Side-chain swaps in a nanobody against a fruit fly lectin domain

The target is the ricin B-type lectin domain of putative inactive polypeptide N-acetylgalactosaminyltransferase 12 from Drosophila melanogaster.

Target sequence: ASGHVKTLEFPKKCLTINAKSQNLFLERCSTNNTLQNWTLTYVKDLRVAGNICAEVRPNLRLGYSFCHSLGGRQSWHYDSVSNQLMSNTKCLEFTDELNIFLAICDAANGKQRWILD

Starting nanobody, numbered sequentially along the chain: EVQLVESGGGLVQPGGSLRLSCAASGFTGYIVAMIGWVRRAPGKGEELVARLYIYDGSTSYADSVKGRFTISADISKNTAYLQMNSLRVEDTAVYYCARVVIKLNGRIIAKTYWGQGTLVTVSS

Structure prediction before any mutation:
Amino acid sequence: ASGHVKTLEFPKKCLTINAKSQNLFLERCSTNNTLQNWTLTYVKDLRVAGNICAEVRPNLRLGYSFCHSLGGRQSWHYDSVSNQLMSNTKCLEFTDELNIFLAICDAANGKQRWILD
Amino acid sequence: EVQLVESGGGLVQPGGSLRLSCAASGFTGYIVAMIGWVRRAPGKGEELVARLYIYDGSTSYADSVKGRFTISADISKNTAYLQMNSLRVEDTAVYYCARVVIKLNGRIIAKTYWGQGTLVTVSS
């Protein structure tokens, strides 16, 4: 599916490319902003604008890069039951509106719950 | 209108060096977020070789080229470079430069542009 990646807790906050950083951040959702229009593809990458992929950095911060379709730090799985978005056994977590990182998965942690719509 | 043109490829012996250039034109009014070099070798998929985040200058490299290749950009010449040292036969590939840009024209639109590619052949 193609669309926004929103926090469940704050559904007006959308995963967004930050052109002035190598990191992704959460920003107010807008239908006129293609930096927020993500697709989880058949090769398991999370992709925007055709060729920009969400990528887990070595320090577990969430960034973006050119898509390479080779898995690894660009490999994602969404569990629709727990609402968790997972890469390499870790879950995407939000600690504030500007910081997104990968953490040990904990289904009870509301900051690990995301909507893909 | 927008154009990326690679140059500097060719035939070189193992251990040699080449510098690839990527001249850009037509990007007036675009915010350039990231520049990269991608290569495609015969029988293999695409490999992201190097990337440069324009705003903060940070770089990263594929493990296969770390320590041998350097990405850079000359903003005044609107040109990106890939310095390739200590070349190996397995570096033989077509090398493509790419730009991720953002255009603000009533909407916020992100897009990736690609050059035509330049062939690098490493052979004795």

Every structure and binding outcome here is computed, not measured.

How does proline in place of the binder's Ile102, in CDR3, alter the interaction with the target?

Prediction: The interaction is greatly diminished. Ile102 rests against the target's Ala19 and Leu35, whereas the variant has no reliable bound model. Proline probably covers this nonpolar patch poorly and may also distort the loop. The starting design remains the current lead.

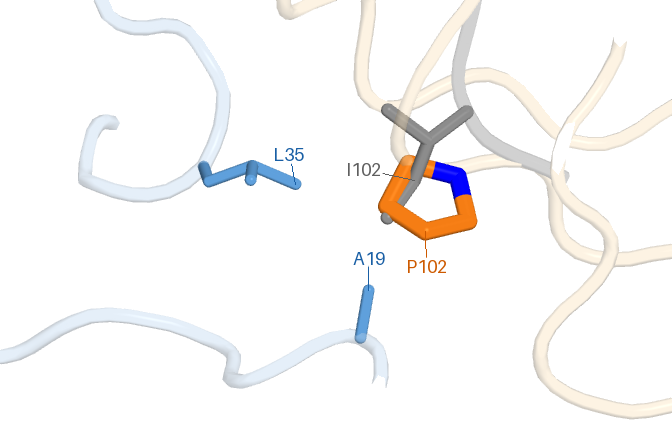
Proline in place of Ile102 near the target's Ala19 and Leu35, with the old side chain gray, the new one orange and target residues blue. Only one of the repeated predictions is pictured each time, with dashes for its possible hydrogen bonds; the description keeps to bonds found in a majority of the models.

Would one anticipate weaker binding with lysine in place of the current lead's Ala110, also in CDR3?

Prediction: Yes, much weaker binding is anticipated. Ala110 touches the target's Leu35 and hydrogen-bonds through its backbone to Thr34. The variant cannot be placed with confidence, perhaps because a long, charged chain suits this largely nonpolar spot badly. The swap is dropped.

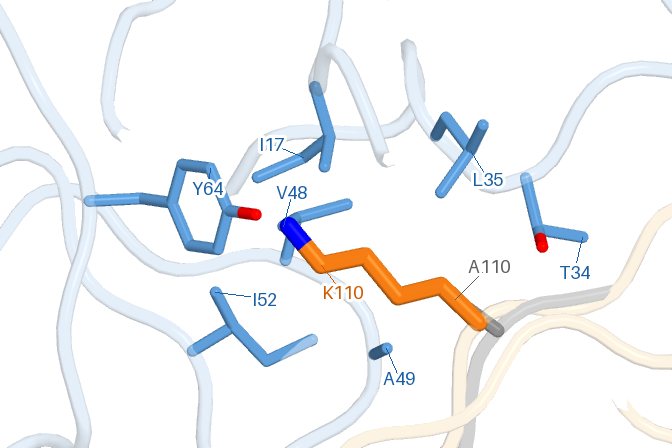
Lysine in place of Ala110, laid onto the earlier pose, with target residues including Thr34, Leu35 and Ile52.

Is this binder improved by phenylalanine in place of Met34 in CDR1, together with valine in place of Thr112 in CDR3?

Prediction: It appears not; modelled binding worsens sharply. Met34 lies across the target's Tyr64, Ser65 and Phe66, and Thr112 meets its Asn51 and Phe66. No dependable complex emerges, and this step cannot divide the blame between the swaps. Neither is kept.

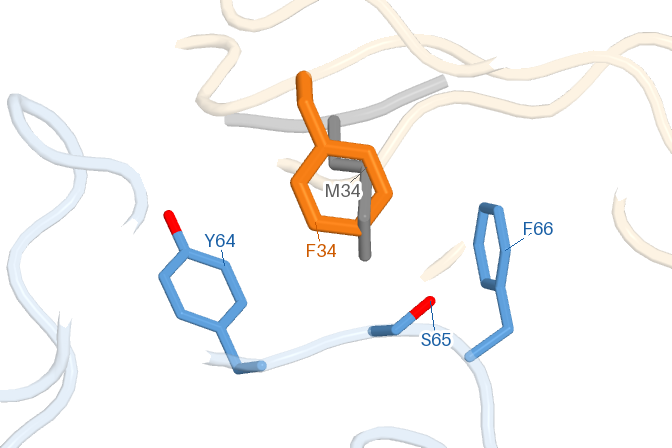
Phenylalanine in place of Met34, beside the target's Tyr64, Ser65 and Phe66.

What happens to the interaction with phenylalanine in place of the binder's Tyr55 in CDR2 and valine in place of Ala98 in CDR3?

Prediction: It is diminished. Tyr55 leans on the target's Lys20 and Ala98 on its Phe66, but the variant's contacts are uncertain. Either the missing hydroxyl or the added bulk near Phe66 could be responsible. The current lead stands.

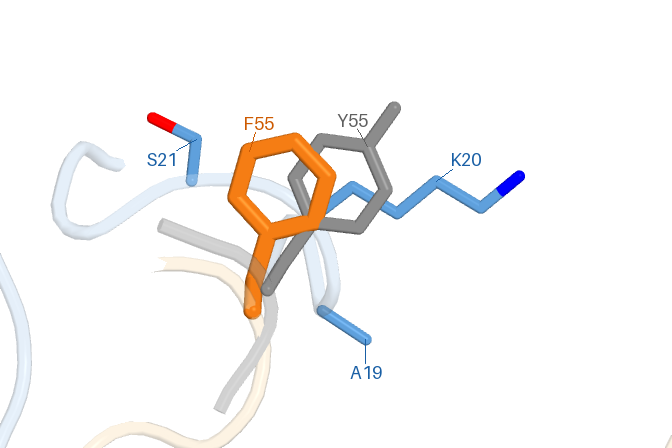
Phenylalanine in place of Tyr55, with the target's Ala19, Lys20 and Ser21.

Would a binder with aspartate in place of Tyr53, in CDR2, be expected to bind less well than the current lead?

Prediction: Yes, far weaker binding is expected. Tyr53 lies against the target's Gln22 and Tyr64 and hydrogen-bonds to the latter's backbone. The variant finds no convincing position and is discarded. Short, charged aspartate probably supplies neither the ring's surface nor its reach.

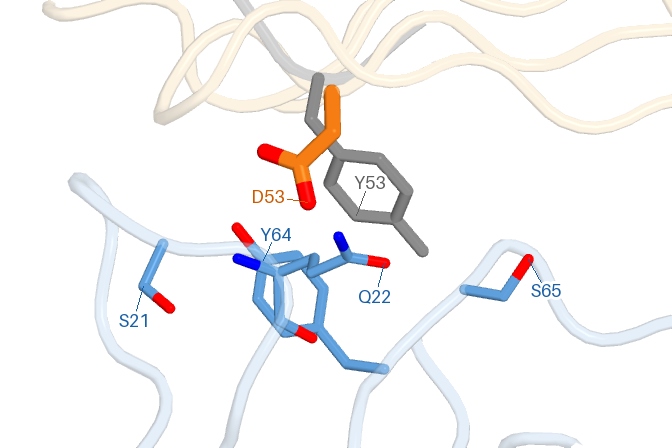
Aspartate in place of Tyr53, laid onto the earlier pose, with the target's Ser21, Gln22, Tyr64 and Ser65.

Does proline in place of Ala33, in CDR1, improve the binder?

Prediction: It appears so. Both residues touch the target's Ala19, so the contacts do not explain the gain. Proline restricts the backbone and may hold the loop in a shape suited to the target. This variant becomes the current lead.

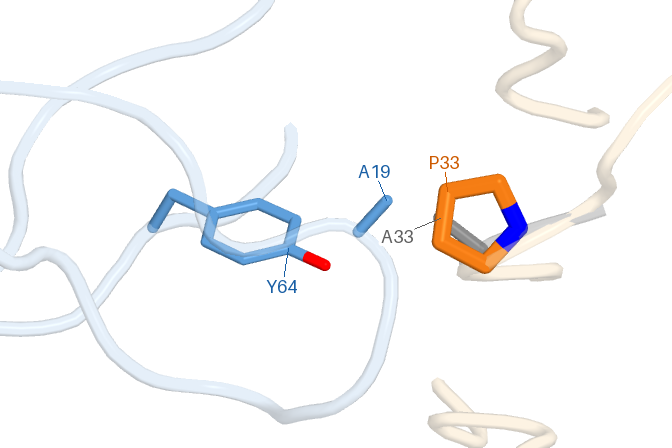
Proline in place of Ala33, near the target's Ala19 and Tyr64.

With Pro33 now in the binder, how does phenylalanine in place of Met34 alone alter the interaction?

Prediction: The interaction is greatly diminished. The ring keeps methionine's contacts with the target's Tyr64 and Phe66 but trades Ser65 for Gln22. In these surroundings, a rigid ring may fit the target strand less easily than a flexible chain. Met34 stays.

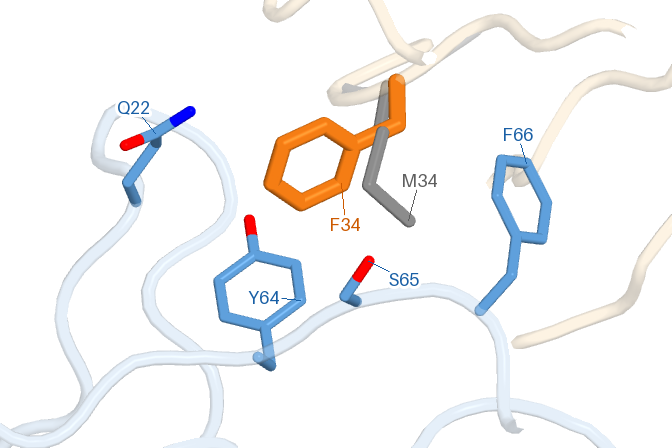
Phenylalanine in place of Met34, among the target's Gln22, Tyr64, Ser65 and Phe66.

Would one anticipate weaker binding with valine in place of the current lead's Ala110?

Prediction: No; one would anticipate much better binding. Valine retains the backbone hydrogen bond to the target's Thr34, alanine's only contact in the current lead, and adds packing against Thr34 and Leu35. The binder's Thr112 also gains packing and a hydrogen bond with the target's Asn51. A compact nonpolar branch seems to fill space that lysine could not use. The swap is carried forward.

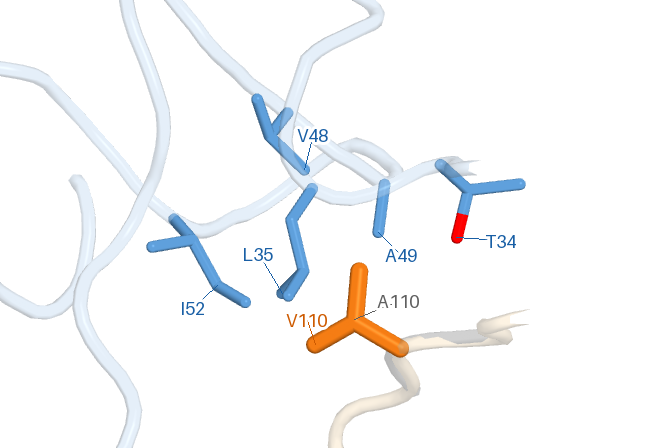
Valine in place of Ala110, with the target's Thr34, Leu35, Val48, Ala49 and Ile52.

Is this binder improved by isoleucine in place of Val100, in CDR3?

Prediction: It appears not; modelled binding hardly changes. Isoleucine still meets the target's Ile52 and Phe66 and now reaches Tyr64. Among other shifts, however, the binder's Tyr53 leaves Tyr64 and hydrogen-bonds to the backbone of the target's Lys20. Gains and losses may cancel, and Val100 is retained.

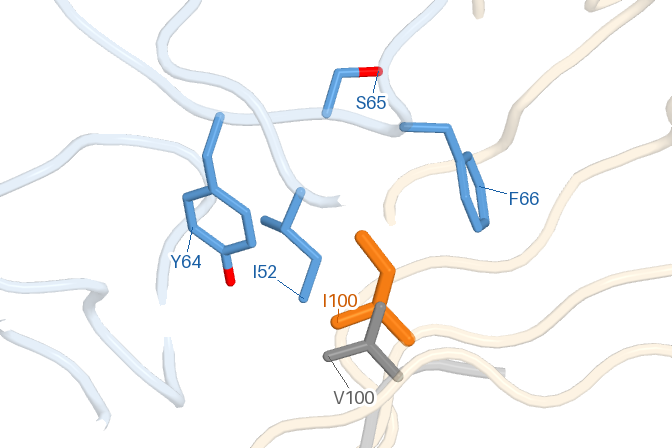
Isoleucine in place of Val100, beside the target's Ile52, Tyr64, Ser65 and Phe66.

Now that the binder also carries Val110, what does phenylalanine in place of Met34 do to the interaction?

Prediction: It is again greatly diminished. Methionine spans the target's Tyr64, Ser65 and Phe66, while the variant yields no trustworthy bound structure. Better packing in CDR3 apparently cannot compensate for the ring, and the current lead is unchanged.

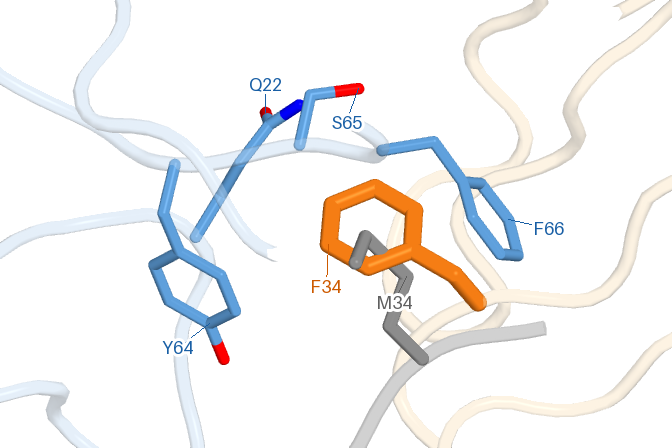
Phenylalanine in place of Met34, with the target's Gln22, Tyr64, Ser65 and Phe66.

Would glutamate in place of the binder's Ile102 be expected to weaken binding?

Prediction: Yes, a large loss is expected. Isoleucine covers the target's Ala19 and Leu35, and with glutamate the binder's placement becomes uncertain. Burying a charge against nonpolar side chains is usually costly. Together with the proline step, this suggests a need for a sizeable hydrophobic residue. Ile102 stays.

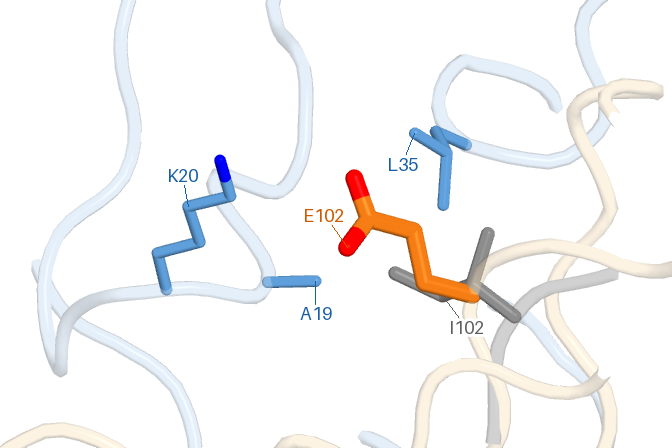
Glutamate in place of Ile102, near the target's Ala19, Lys20 and Leu35.

Is the binder improved by leucine in place of Tyr53?

Prediction: It appears not; computed binding worsens. Leucine still touches the target's Gln22 and Tyr64 but cannot make tyrosine's hydrogen bond. The binder's Arg51 also loses its salt bridge to the target's Glu55, and the binder's Asp56 its hydrogen bond to the Gln22 backbone. Nonpolar bulk seems to do only part of tyrosine's job, and the swap is dropped.

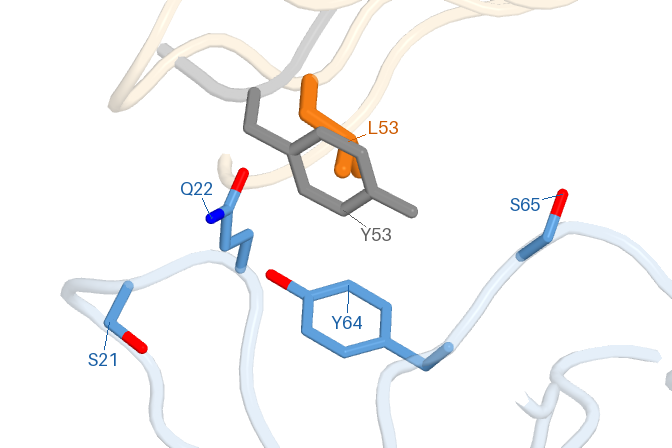
Leucine in place of Tyr53, with the target's Ser21, Gln22, Tyr64 and Ser65.

How is the interaction altered by leucine in place of the binder's Met34, combined with valine in place of Thr112?

Prediction: The interaction is enhanced. Leucine preserves the contacts with the target's Tyr64, Ser65 and Phe66. Valine gives up threonine's hydrogen bond and packing with the target's Asn51, keeps Phe66 and gains Ile52. A more continuous nonpolar surface may be the benefit, though neither swap can be credited alone. Both enter the current lead.

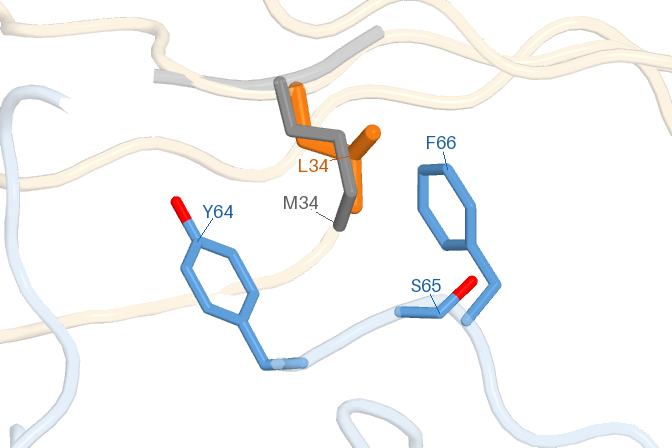
Leucine in place of Met34, beside the target's Tyr64, Ser65 and Phe66.

Would one anticipate weaker binding with asparagine in place of the current lead's Tyr53?

Prediction: Yes, much weaker binding is anticipated. Asparagine reaches the target's Gln22 but loses both the packing and the hydrogen bond at Tyr64. The salt bridge from the binder's Arg51 to the target's Glu55 disappears too. Polarity without reach seems insufficient, and Tyr53 is kept.

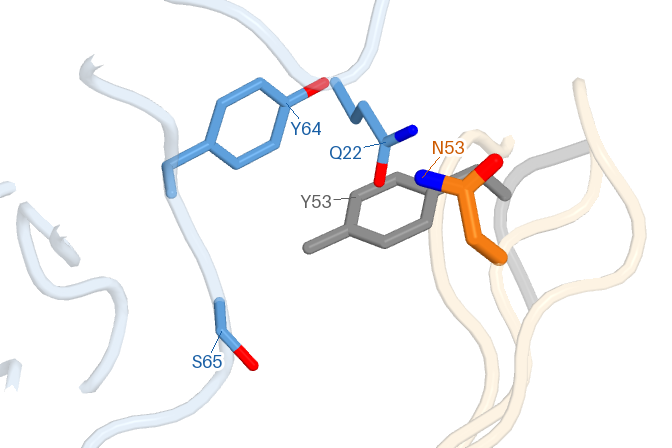
Asparagine in place of Tyr53, near the target's Gln22, Tyr64 and Ser65.

Does serine in place of Tyr53 improve this binder?

Prediction: It appears not; modelled binding falls steeply. Serine only grazes the target's Gln22 and no longer meets Tyr64, although the binder's Pro33 now does. Tyrosine's hydroxyl probably helps because a long, flat ring carries it to the target's backbone. This swap is also set aside.

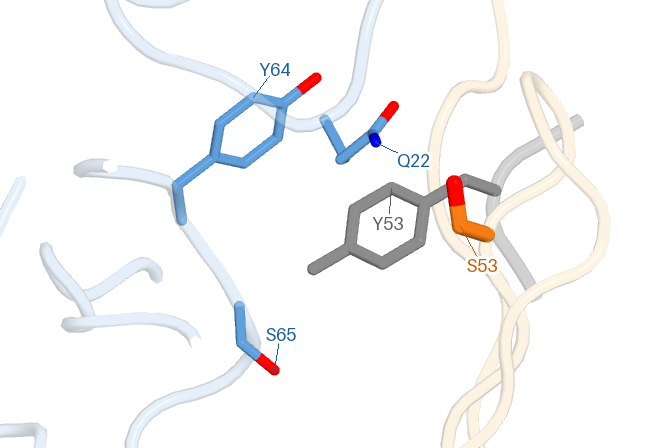
Serine in place of Tyr53, with the target's Gln22, Tyr64 and Ser65.

What happens to the interaction with phenylalanine in place of the binder's Leu34 and isoleucine in place of Val100?

Prediction: It is essentially unaltered. Phenylalanine keeps the target's Tyr64, Ser65 and Phe66 and adds Gln22, while isoleucine adds Ser65 to Ile52 and Phe66. Elsewhere contacts come and go, with the binder's Tyr53 losing its hydrogen bond. The ring's cost thus seems to depend on its neighbors, but Ile100 is not necessarily the reason, since the current lead has also changed since the earlier phenylalanine steps. Neither swap is adopted.

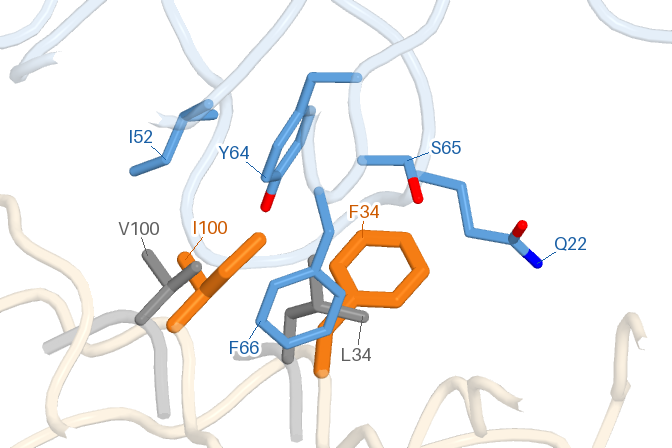
Phenylalanine in place of Leu34 and isoleucine in place of Val100, with the target's Gln22, Ile52, Tyr64, Ser65 and Phe66.

Would a binder with proline in place of Tyr55 be expected to bind less well than the current lead?

Prediction: No, comparable binding is anticipated. Proline maintains the contact with the target's Lys20 and adds Ser21, so an aromatic ring seems dispensable at this position. With no clear gain, Tyr55 remains.

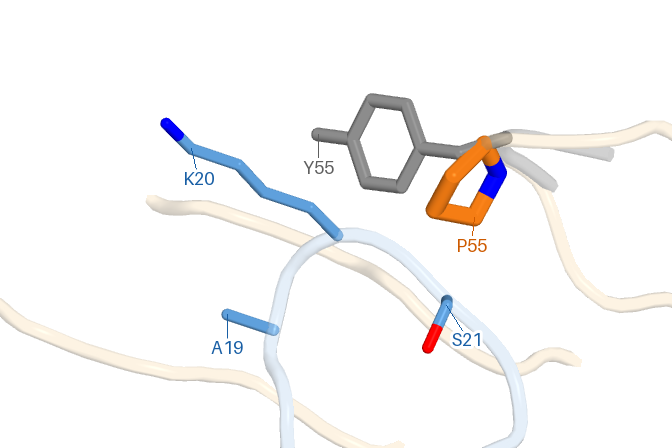
Proline in place of Tyr55, near the target's Ala19, Lys20 and Ser21.

Is this binder improved by arginine in place of Leu34, together with lysine in place of Arg51 in CDR2?

Prediction: It appears not; computed binding is far worse. Leu34 covers the target's Tyr64, Ser65 and Phe66, while Arg51 forms a salt bridge with its Glu55 and a hydrogen bond with Ser65. The variant has no credible bound arrangement. Arginine may bury a charge among aromatic rings, and lysine may fail to serve both polar partners, but the effects cannot be separated. Both swaps are dropped.

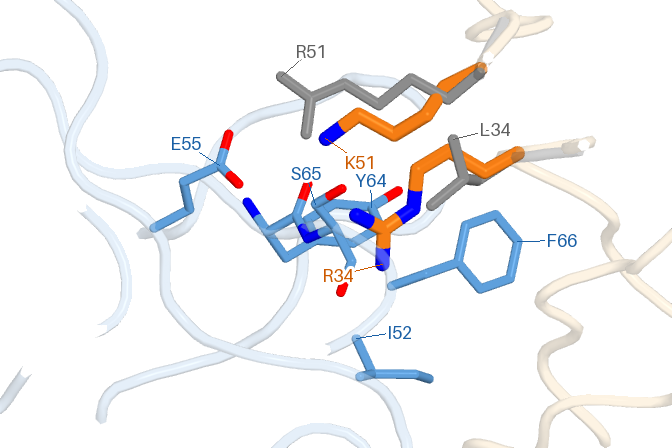
Arginine in place of Leu34 and lysine in place of Arg51, laid onto the earlier pose, with target residues including Glu55, Tyr64 and Phe66.

The best design overall carries Pro33, Leu34, Val110 and Val112. It is predicted to bind far better than the starting nanobody, and its interface is modelled with confidence.

Final sequence: EVQLVESGGGLVQPGGSLRLSCAASGFTGYIVPLIGWVRRAPGKGEELVARLYIYDGSTSYADSVKGRFTISADISKNTAYLQMNSLRVEDTAVYYCARVVIKLNGRIIVKVYWGQGTLVTVSS

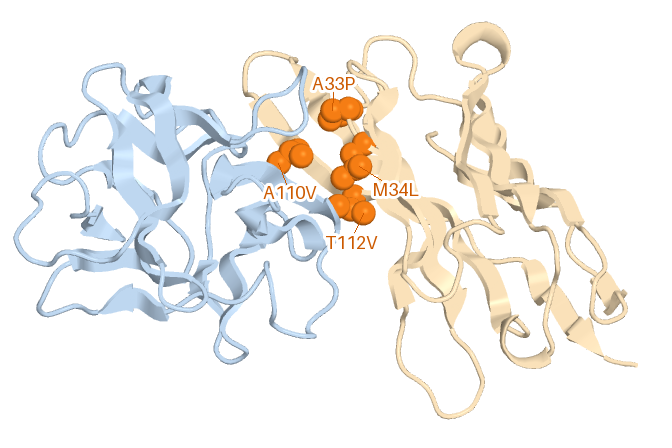
The whole final complex, with the target pale blue, the binder pale orange and side chains that differ from the start as orange spheres.

For this target, the predictions favor moderately sized aliphatic side chains on two patches. The binder's Leu34, Val100 and Val112 cover the strand surface around the target's Ile52, Tyr64 and Phe66. Its Ile102 and Val110 meet the target's Leu35, alongside backbone hydrogen bonds from the binder's Ile108 and Val110 to the loop around Thr34. Valine at 110 gives the largest predicted gain, and proline at 33 also helps, possibly by shaping CDR1.

In CDR2, the predictions favor tyrosine at 53, which combines packing with a hydrogen bond and outperforms every replacement tried. Arg51 supplies the modelled salt bridge to the target's Glu55, though it is never swapped alone, while binder position 55 tolerates proline. The binder changes to avoid are charge at 102, 110 and probably 34, proline at 102, and smaller side chains at 53. Phenylalanine at 34 is risky, being tolerated in only one combination and improving none.